Interviewer: What is the target?

Designer: An ArsR family transcriptional regulator from Halobacteriales, possibly just one domain of it. The site spans two helical stretches, the adjoining loops and part of a strand, mixing greasy side chains with several glutamates.

Interviewer: The target sequence is: MCCCTEQTYRDWESQLDDLTPSAKFVYTVLEYEGPLTQKTLAEETRLSQRSVRSALSDLTEAGLVEERIYPADARQRLYALDTE

The starting antibody Fv is: VH: EVQLQQSGAELVKPGASVKLSCTASGFTFTSSNMHWVKQRPEQGLEWIGRILRDTGFTRYDPKFQGKATITADTSSNSAYLQVSSLTSEDTAVYYCARFVIILFALLYWGQGTSVTVSS VL: DIQMTQTTSSLSASLGDRVTISCRASQDISDRLNWYQQKPDGTVKLLIYYADKLQSGVPSRFSGSGSGTDYSLTISNLEQEDVATYFCQQSYSKLLTFGGGTKLEIK

Folding the sequences together gives this model.
């Protein structure tokens, strides 16, 4: 099962077209429920930690996601869409 | 097996506040994806709001802003709904439910807590 | 916000019938439409998600269809246990909303 049926106007998704399905899904989850830690992203998406880490790296490199300090546990980071 | 256990029925006076609880069990669960839903007698379901796991950020339907307060306690694997300044319009059954993002749906539901506001 | 309308508030049918419950959204919700069953004792469970996906453990006589703004729940071969109120709900918006419900009774 996959929720990645986002209907799109091409203008907004041209940045996303080059991303893997996992990265697109992580982006969608962050838009809907963000900010989130990598641990929570893996739990919620049921992707492996490695896949989430790779997706976040791709999204950050693309300028779509930013990393923030997680106050509750400084050893973790929160990830949010870069418009926040 | 995931289960959501809600606190028992409440009979309360107008003007008071009530705090309802919802405790998750069945595996390690956080309360941050917990949603609350209201149903007045012989009425439909109304979404109240939800709390997010990692930040504790809440979102409410505008109708409940200032009326309802959702909190969570990860150490007890519980979420709470406080309803303030009770009136007869607050007499309802209140459900907690867990949103599951891969379904974009409220998959697990508690049994509901009945709140009766009486003079 | 996104308004969800179920124009039929109650419905009476016979055992074995095929019934269809309609739901309309005030805007395109891109198939992020769920159906819930609430039994008379208050128990609520998810039946259908993503407009047409059957949740695990739900009998195959339940099905969902539709797209855009118009969605339907169909119950084939109606059984006594199907006496319930059925709610649609959209999750396209972060502000979730339910339809008003359709109460199904067996005559």

How do they meet?

Designer: H: marks the binder's heavy chain and L: its light chain, each numbered sequentially; unprefixed residues are the target's. CDR-H3 lies against Phe25, Val29 and Tyr32, CDR-H2 reaches Thr37 and Thr40, and CDR-L3 hydrogen-bonds to Glu31 and Tyr32. All structures and binding effects here come from computation, not measurement.

Interviewer: What does H:p.Arg53Asp/H:p.Ile102Leu do?

Designer: Predicted binding is about the same, so the starting design stays. In CDR-H2, aspartate gives up the arginine's salt bridge to Glu43 but also ends its uncomfortable closeness to positive Lys39, which may even out. In CDR-H3, leucine covers Phe25, Thr45 and Arg46 as isoleucine does.

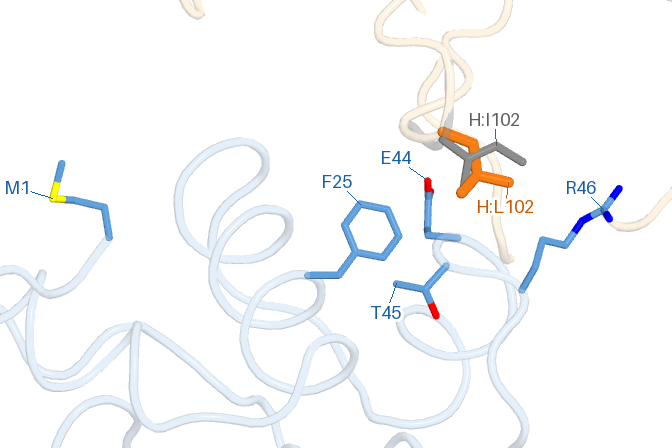
H:p.Ile102Leu near Phe25, Thr45 and Arg46, with the old side chain gray, the new one orange and target residues blue. Only one of the repeated predictions is pictured each time, with dashes for its possible hydrogen bonds; the text counts only contacts that most of the models share.

Interviewer: And H:p.Ile102Leu/H:p.Leu103Gln?

Designer: This variant is expected to be a weaker binder, and it has no reliable pose. Leucine at H:102 seemed tolerated before, so suspicion falls on the glutamine. H:Leu103 makes no steady target contact, but might support the loop's shape.

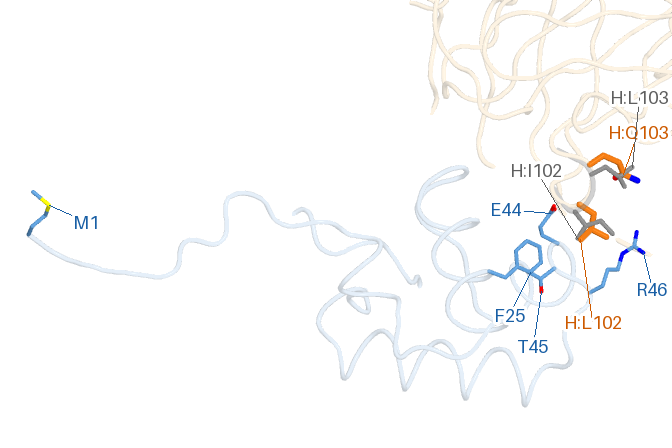
H:p.Ile102Leu/H:p.Leu103Gln, with Phe25, Thr45 and Arg46.

Interviewer: What about H:p.Ile102His/L:p.Tyr92Phe?

Designer: The pair is expected to hurt. Histidine adds a hydrogen bond to Arg46 but loses the packing on Thr45, while either ring at L:92 only grazes Tyr32. An aliphatic side chain may fit the H:102 patch better.

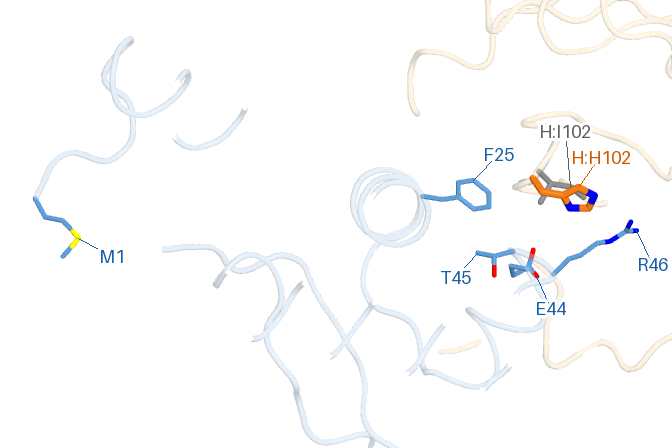
H:p.Ile102His beside Phe25, Thr45 and Arg46.

Interviewer: How does H:p.Phe29Tyr/H:p.Leu52Ile/L:p.Lys53Asn fare?

Designer: Predicted binding is stronger, making this the best design so far. In CDR-H1, phenylalanine has no steady contact, whereas tyrosine, with its added hydroxyl, packs and hydrogen-bonds against Arg46. H:Ile52 rests on Glu33 as leucine did, and L:53 stays off the target. Tyrosine is the likeliest contributor, though the swaps come together.

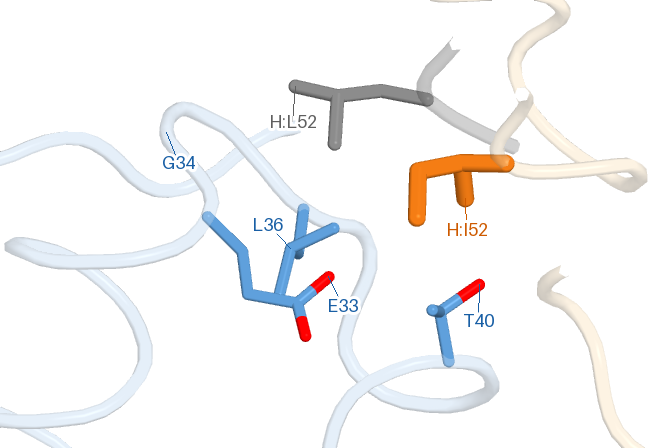
H:p.Leu52Ile near Glu33, Leu36 and Thr40.

Interviewer: Next is H:p.Val100Glu/L:p.Leu33Phe.

Designer: These swaps are expected to help, and both are carried forward. The CDR-H3 valine only brushes Arg46; glutamate forms a salt bridge with it, plausibly the main gain. L:33 makes no steady contact either way. Elsewhere, H:Tyr29 now packs on Glu43 and H:Phe104 on Thr28.

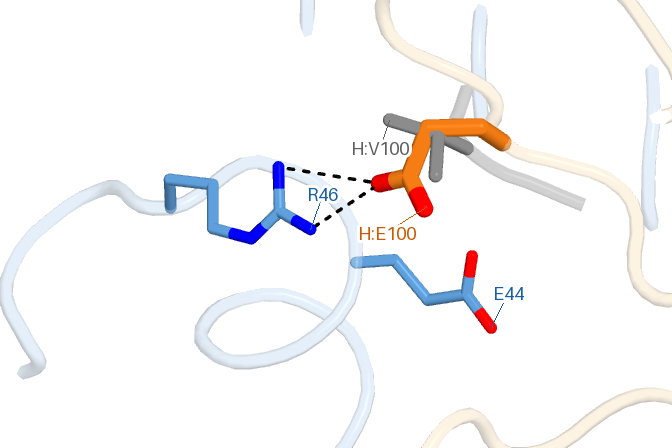
H:p.Val100Glu with Glu44 and Arg46.

Interviewer: What happens with H:p.Tyr29Ser/H:p.Ile101Val/H:p.Ile102Thr?

Designer: Predicted binding is weaker than for the best design so far. Every side chain shrinks. Serine hardly reaches Glu43, valine keeps Val29 and Glu44 but leaves Tyr32 and Glu33, and threonine keeps only Phe25. L:Lys94 also loses its bonds to Glu31. The thinner packing probably costs binding.

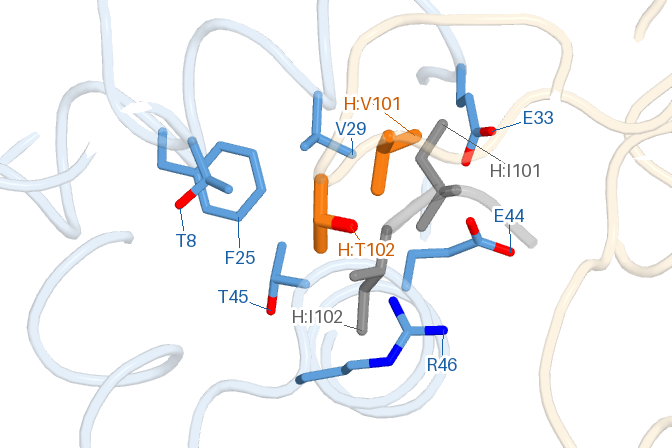
H:p.Ile101Val/H:p.Ile102Thr among Phe25, Val29, Glu44 and Arg46.

Interviewer: And H:p.Thr55Ile/H:p.Ile101Asp?

Designer: It is expected to be a much weaker binder, with no dependable pose. Before the swaps, H:Thr55 touches Leu78, and H:Ile101 sits among Val29, Tyr32, Glu33 and Glu44. Aspartate would put a negative charge between greasy and acidic neighbours, so it is the likelier problem.

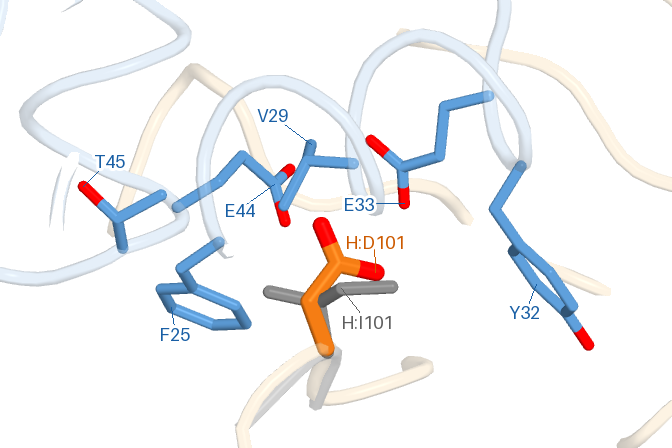
H:p.Ile101Asp laid onto the earlier design's pose, near Val29, Tyr32, Glu33 and Glu44.

Interviewer: How about H:p.Asp54Trp/H:p.Phe104Met?

Designer: Predicted binding is far weaker, and the pose shifts. Tryptophan keeps a hydrogen bond to Thr40 but drops those to Thr37 and Tyr70. Methionine keeps Tyr32 but leaves Thr28, and L:Lys94 lets go of Glu31 and Tyr32. The large ring may be too bulky for this polar spot.

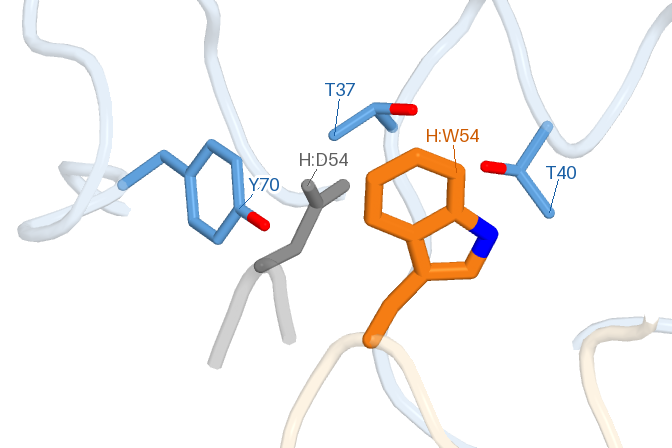
H:p.Asp54Trp beside Thr37, Thr40 and Tyr70.

Interviewer: What comes of H:p.Asn33Arg/H:p.Arg50Thr/H:p.Ile101Lys?

Designer: Together they are expected to hurt badly, and no trustworthy pose emerges. They replace H:Asn33, which hydrogen-bonds to Glu44, H:Arg50, which bonds to the Glu33 backbone, and the greasy H:Ile101. Positive charges might seem suited to these glutamates, but long charged side chains may not fit. The blame can't be divided.

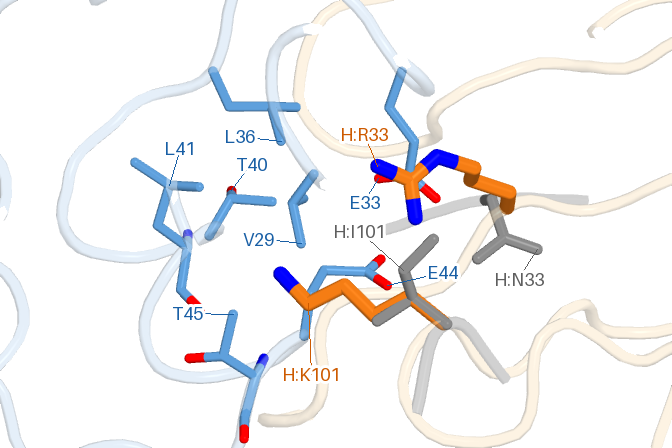
H:p.Ile101Lys/H:p.Asn33Arg laid onto the earlier design's pose, near Val29, Glu33 and Glu44.

Interviewer: And H:p.Arg53Thr/H:p.Thr55Ile?

Designer: This is expected to be a stronger binder and becomes the best design so far. H:Arg53 has no steady contact by now, nor does threonine. Isoleucine at H:55 trades Leu78 for Leu36 and Tyr70, good hydrophobic partners. H:Thr30 and H:Ser31 gain hydrogen bonds to Glu43, and H:Asn33 to Glu33, while H:Asp54 loses its bond to Tyr70 and L:Lys94 its salt bridge to Glu31. This also points to aspartate as the trouble in the earlier H:Ile55 variant.

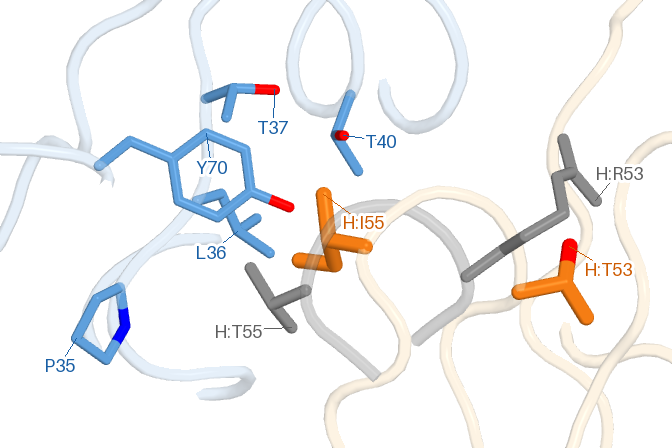
H:p.Thr55Ile/H:p.Arg53Thr near Leu36, Thr40 and Tyr70, with the old binder laid onto the new pose.

Interviewer: What does H:p.Tyr29Phe/H:p.Phe57Trp do?

Designer: Predicted binding is much weaker. Phenylalanine loses the tyrosine's packing on Glu43 and Arg46, and the neighbouring H:Thr30 and H:Ser31 lose their hydrogen bonds to Glu43. In CDR-H2, tryptophan adds Pro35 to the Leu78 contact. The tyrosine may help position CDR-H1, though the larger ring at H:57 could also be disruptive.

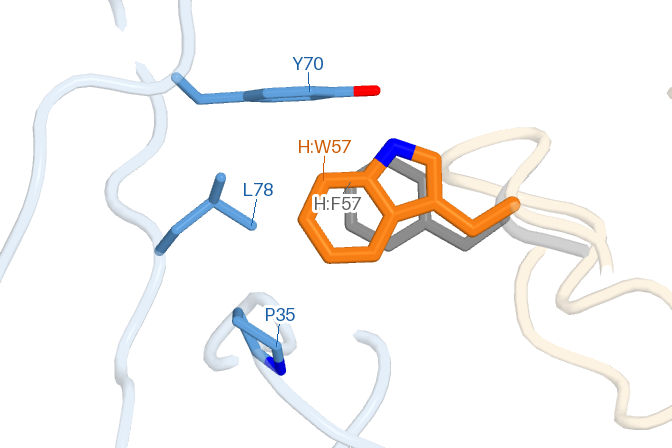
H:p.Phe57Trp with Pro35, Tyr70 and Leu78.

Interviewer: Then H:p.Phe57Val/H:p.Arg98Tyr?

Designer: Predicted binding is essentially unchanged, so neither swap is kept. Valine no longer reaches Leu78, and H:Ile55 slips off Leu36. In CDR-H3, tyrosine replaces an arginine lying close to the like-charged Arg46 and hydrogen-bonds to it. That relief may offset the lost packing.

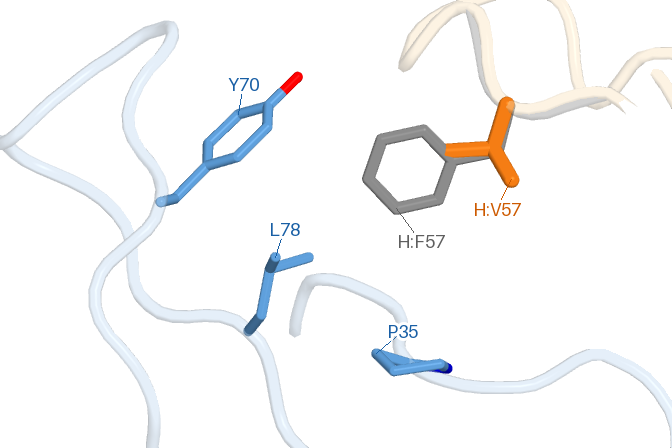
H:p.Phe57Val near Pro35, Tyr70 and Leu78.

Interviewer: What about H:p.Ile52Leu/H:p.Phe104Met?

Designer: The variant is expected to be a weaker binder. Leucine only skims Glu33 and Leu36, where isoleucine packs on Glu33. Methionine still touches Tyr32, but perhaps less snugly than an aromatic ring. Either swap could be responsible.

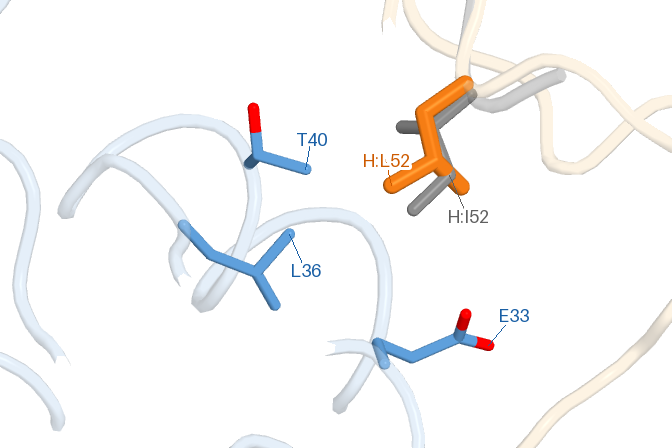
H:p.Ile52Leu beside Glu33, Leu36 and Thr40.

Interviewer: How does H:p.Ile101Asp/L:p.Ser93Tyr fare?

Designer: It is expected to hurt severely, and its pose is uncertain. L:Ser93 bonds to Tyr32 through its backbone, which a bulky tyrosine might disturb. But aspartate at H:101 has now accompanied a large loss with different partners, suggesting that the surface formed by Val29, Tyr32 and Glu44 rejects it.

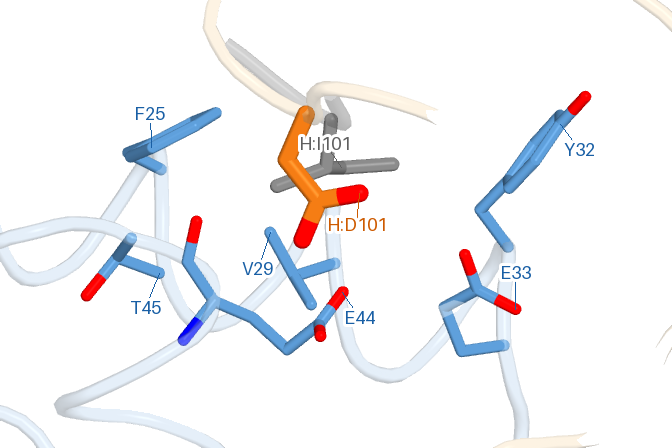
H:p.Ile101Asp laid onto the earlier design's pose, among Val29, Tyr32 and Glu44.

Interviewer: And H:p.Thr30Tyr/L:p.Tyr92Thr?

Designer: These are expected to make little difference, and the best design so far stands. Tyrosine at H:30 keeps the backbone hydrogen bond to Glu43 and exchanges the side-chain bond for packing on Lys39 and Glu43, apparently an even trade. L:92 remains at the fringe of Tyr32.

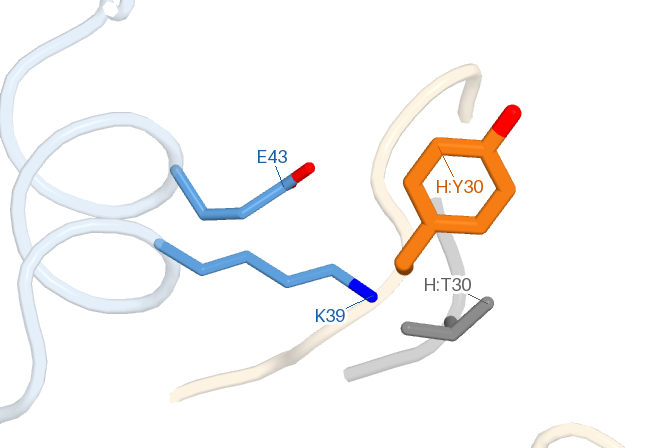
H:p.Thr30Tyr with Lys39 and Glu43.

Interviewer: What happens with H:p.Ser32His/H:p.Asp54Val/H:p.Ile101Leu?

Designer: Predicted binding is weaker. Histidine loses the serine's faint touch on Glu44. Valine removes the aspartate's repulsion with Glu43, but also its hydrogen bond and packing on Thr40. Leucine keeps Val29 and Glu44 while trading Tyr32 for Glu33. The lost Thr40 and Tyr32 contacts are plausible causes.

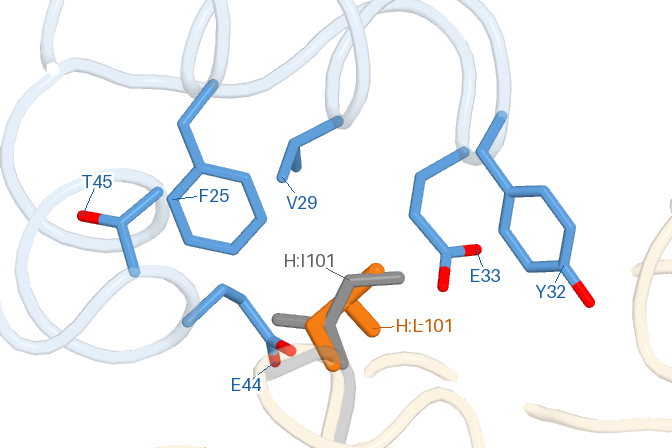
H:p.Ile101Leu among Val29, Tyr32, Glu33 and Glu44.

Interviewer: Next is H:p.Ser31Asp/H:p.Arg50Asn/H:p.Ile101Tyr.

Designer: This is expected to be a far weaker binder. Aspartate gains a salt bridge to Lys39 but sits near negative Glu43. Asparagine forfeits the arginine's salt bridge and hydrogen bond to Glu33. Tyrosine touches more of the target, adding Phe25 and Glu33, yet H:Thr30, H:Asn33 and H:Arg59 each lose a hydrogen bond. Extra packing apparently can't make up for a disrupted polar network.

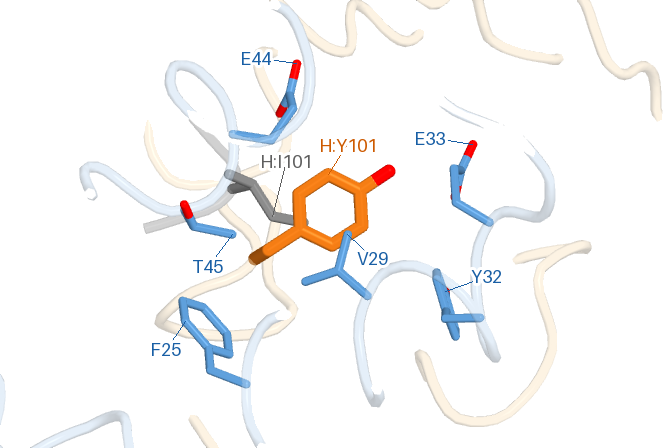
H:p.Ile101Tyr near Phe25, Val29, Tyr32, Glu33 and Glu44.

Interviewer: And H:p.Asn33Arg/H:p.Ile55Pro?

Designer: The pair is expected to hurt greatly. Arginine replaces the asparagine's hydrogen bonds to Glu33 and Glu44 with salt bridges, but H:Arg50 and H:Arg59 lose bonds to the target backbone. Proline packs and hydrogen-bonds against Tyr70 while leaving Leu36. The arginine may crowd its neighbours, or proline may distort CDR-H2.

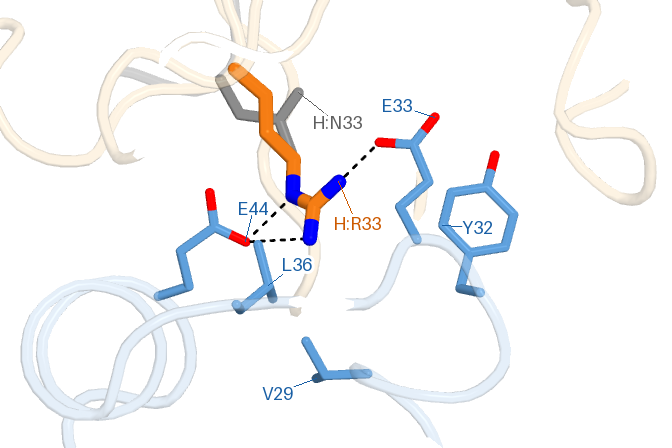
H:p.Asn33Arg with Tyr32, Glu33 and Glu44.

Interviewer: Which design is best overall?

Designer: The one carrying H:p.Phe29Tyr/H:p.Leu52Ile/H:p.Arg53Thr/H:p.Thr55Ile/H:p.Val100Glu/L:p.Leu33Phe/L:p.Lys53Asn. It is expected to be a much stronger binder than the start, and its interface is modelled with confidence.

Its sequence is: VH: EVQLQQSGAELVKPGASVKLSCTASGFTYTSSNMHWVKQRPEQGLEWIGRIITDIGFTRYDPKFQGKATITADTSSNSAYLQVSSLTSEDTAVYYCARFEIILFALLYWGQGTSVTVSS VL: DIQMTQTTSSLSASLGDRVTISCRASQDISDRFNWYQQKPDGTVKLLIYYADNLQSGVPSRFSGSGSGTDYSLTISNLEQEDVATYFCQQSYSKLLTFGGGTKLEIK

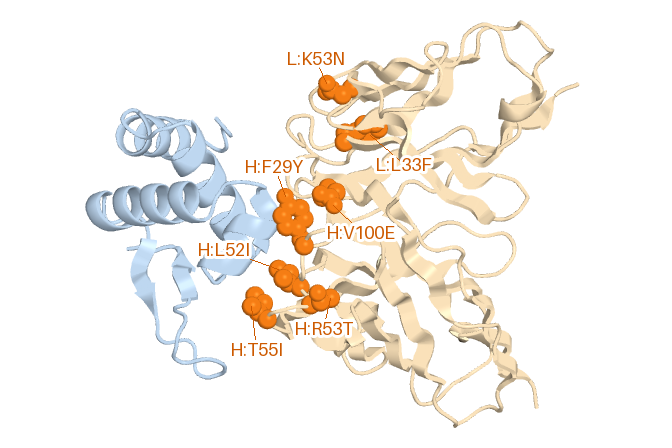
The whole final complex, with the target pale blue, the binder pale orange and side chains that differ from the start as orange spheres.

Interviewer: So what does this target want from a binder?

Designer: The predictions favor a hydrophobic core ringed by well-placed polar groups, although no swap is tested alone. The core is isoleucine at H:101 against Val29 and Tyr32, isoleucine or leucine at H:102 against Phe25 and Thr45, and phenylalanines at H:99 and H:104 on Tyr32, which CDR-L3 also hydrogen-bonds. Isoleucine at H:55 covers Leu36 and Tyr70.

Around it, they favor glutamate at H:100 for Arg46, tyrosine at H:29 against Glu43 and Arg46, asparagine at H:33 for Glu33 and Glu44, arginines at H:50 and H:59 for Glu33, and aspartate at H:54 for Thr40. H:30 and L:92 look more forgiving.

They disfavor charge at H:101, shrinking the CDR-H3 isoleucines, losing the H:29 tyrosine, arginine at H:33, and tryptophan or valine at H:54. A new salt bridge or broader packing seems to help little when it costs the surrounding hydrogen bonds.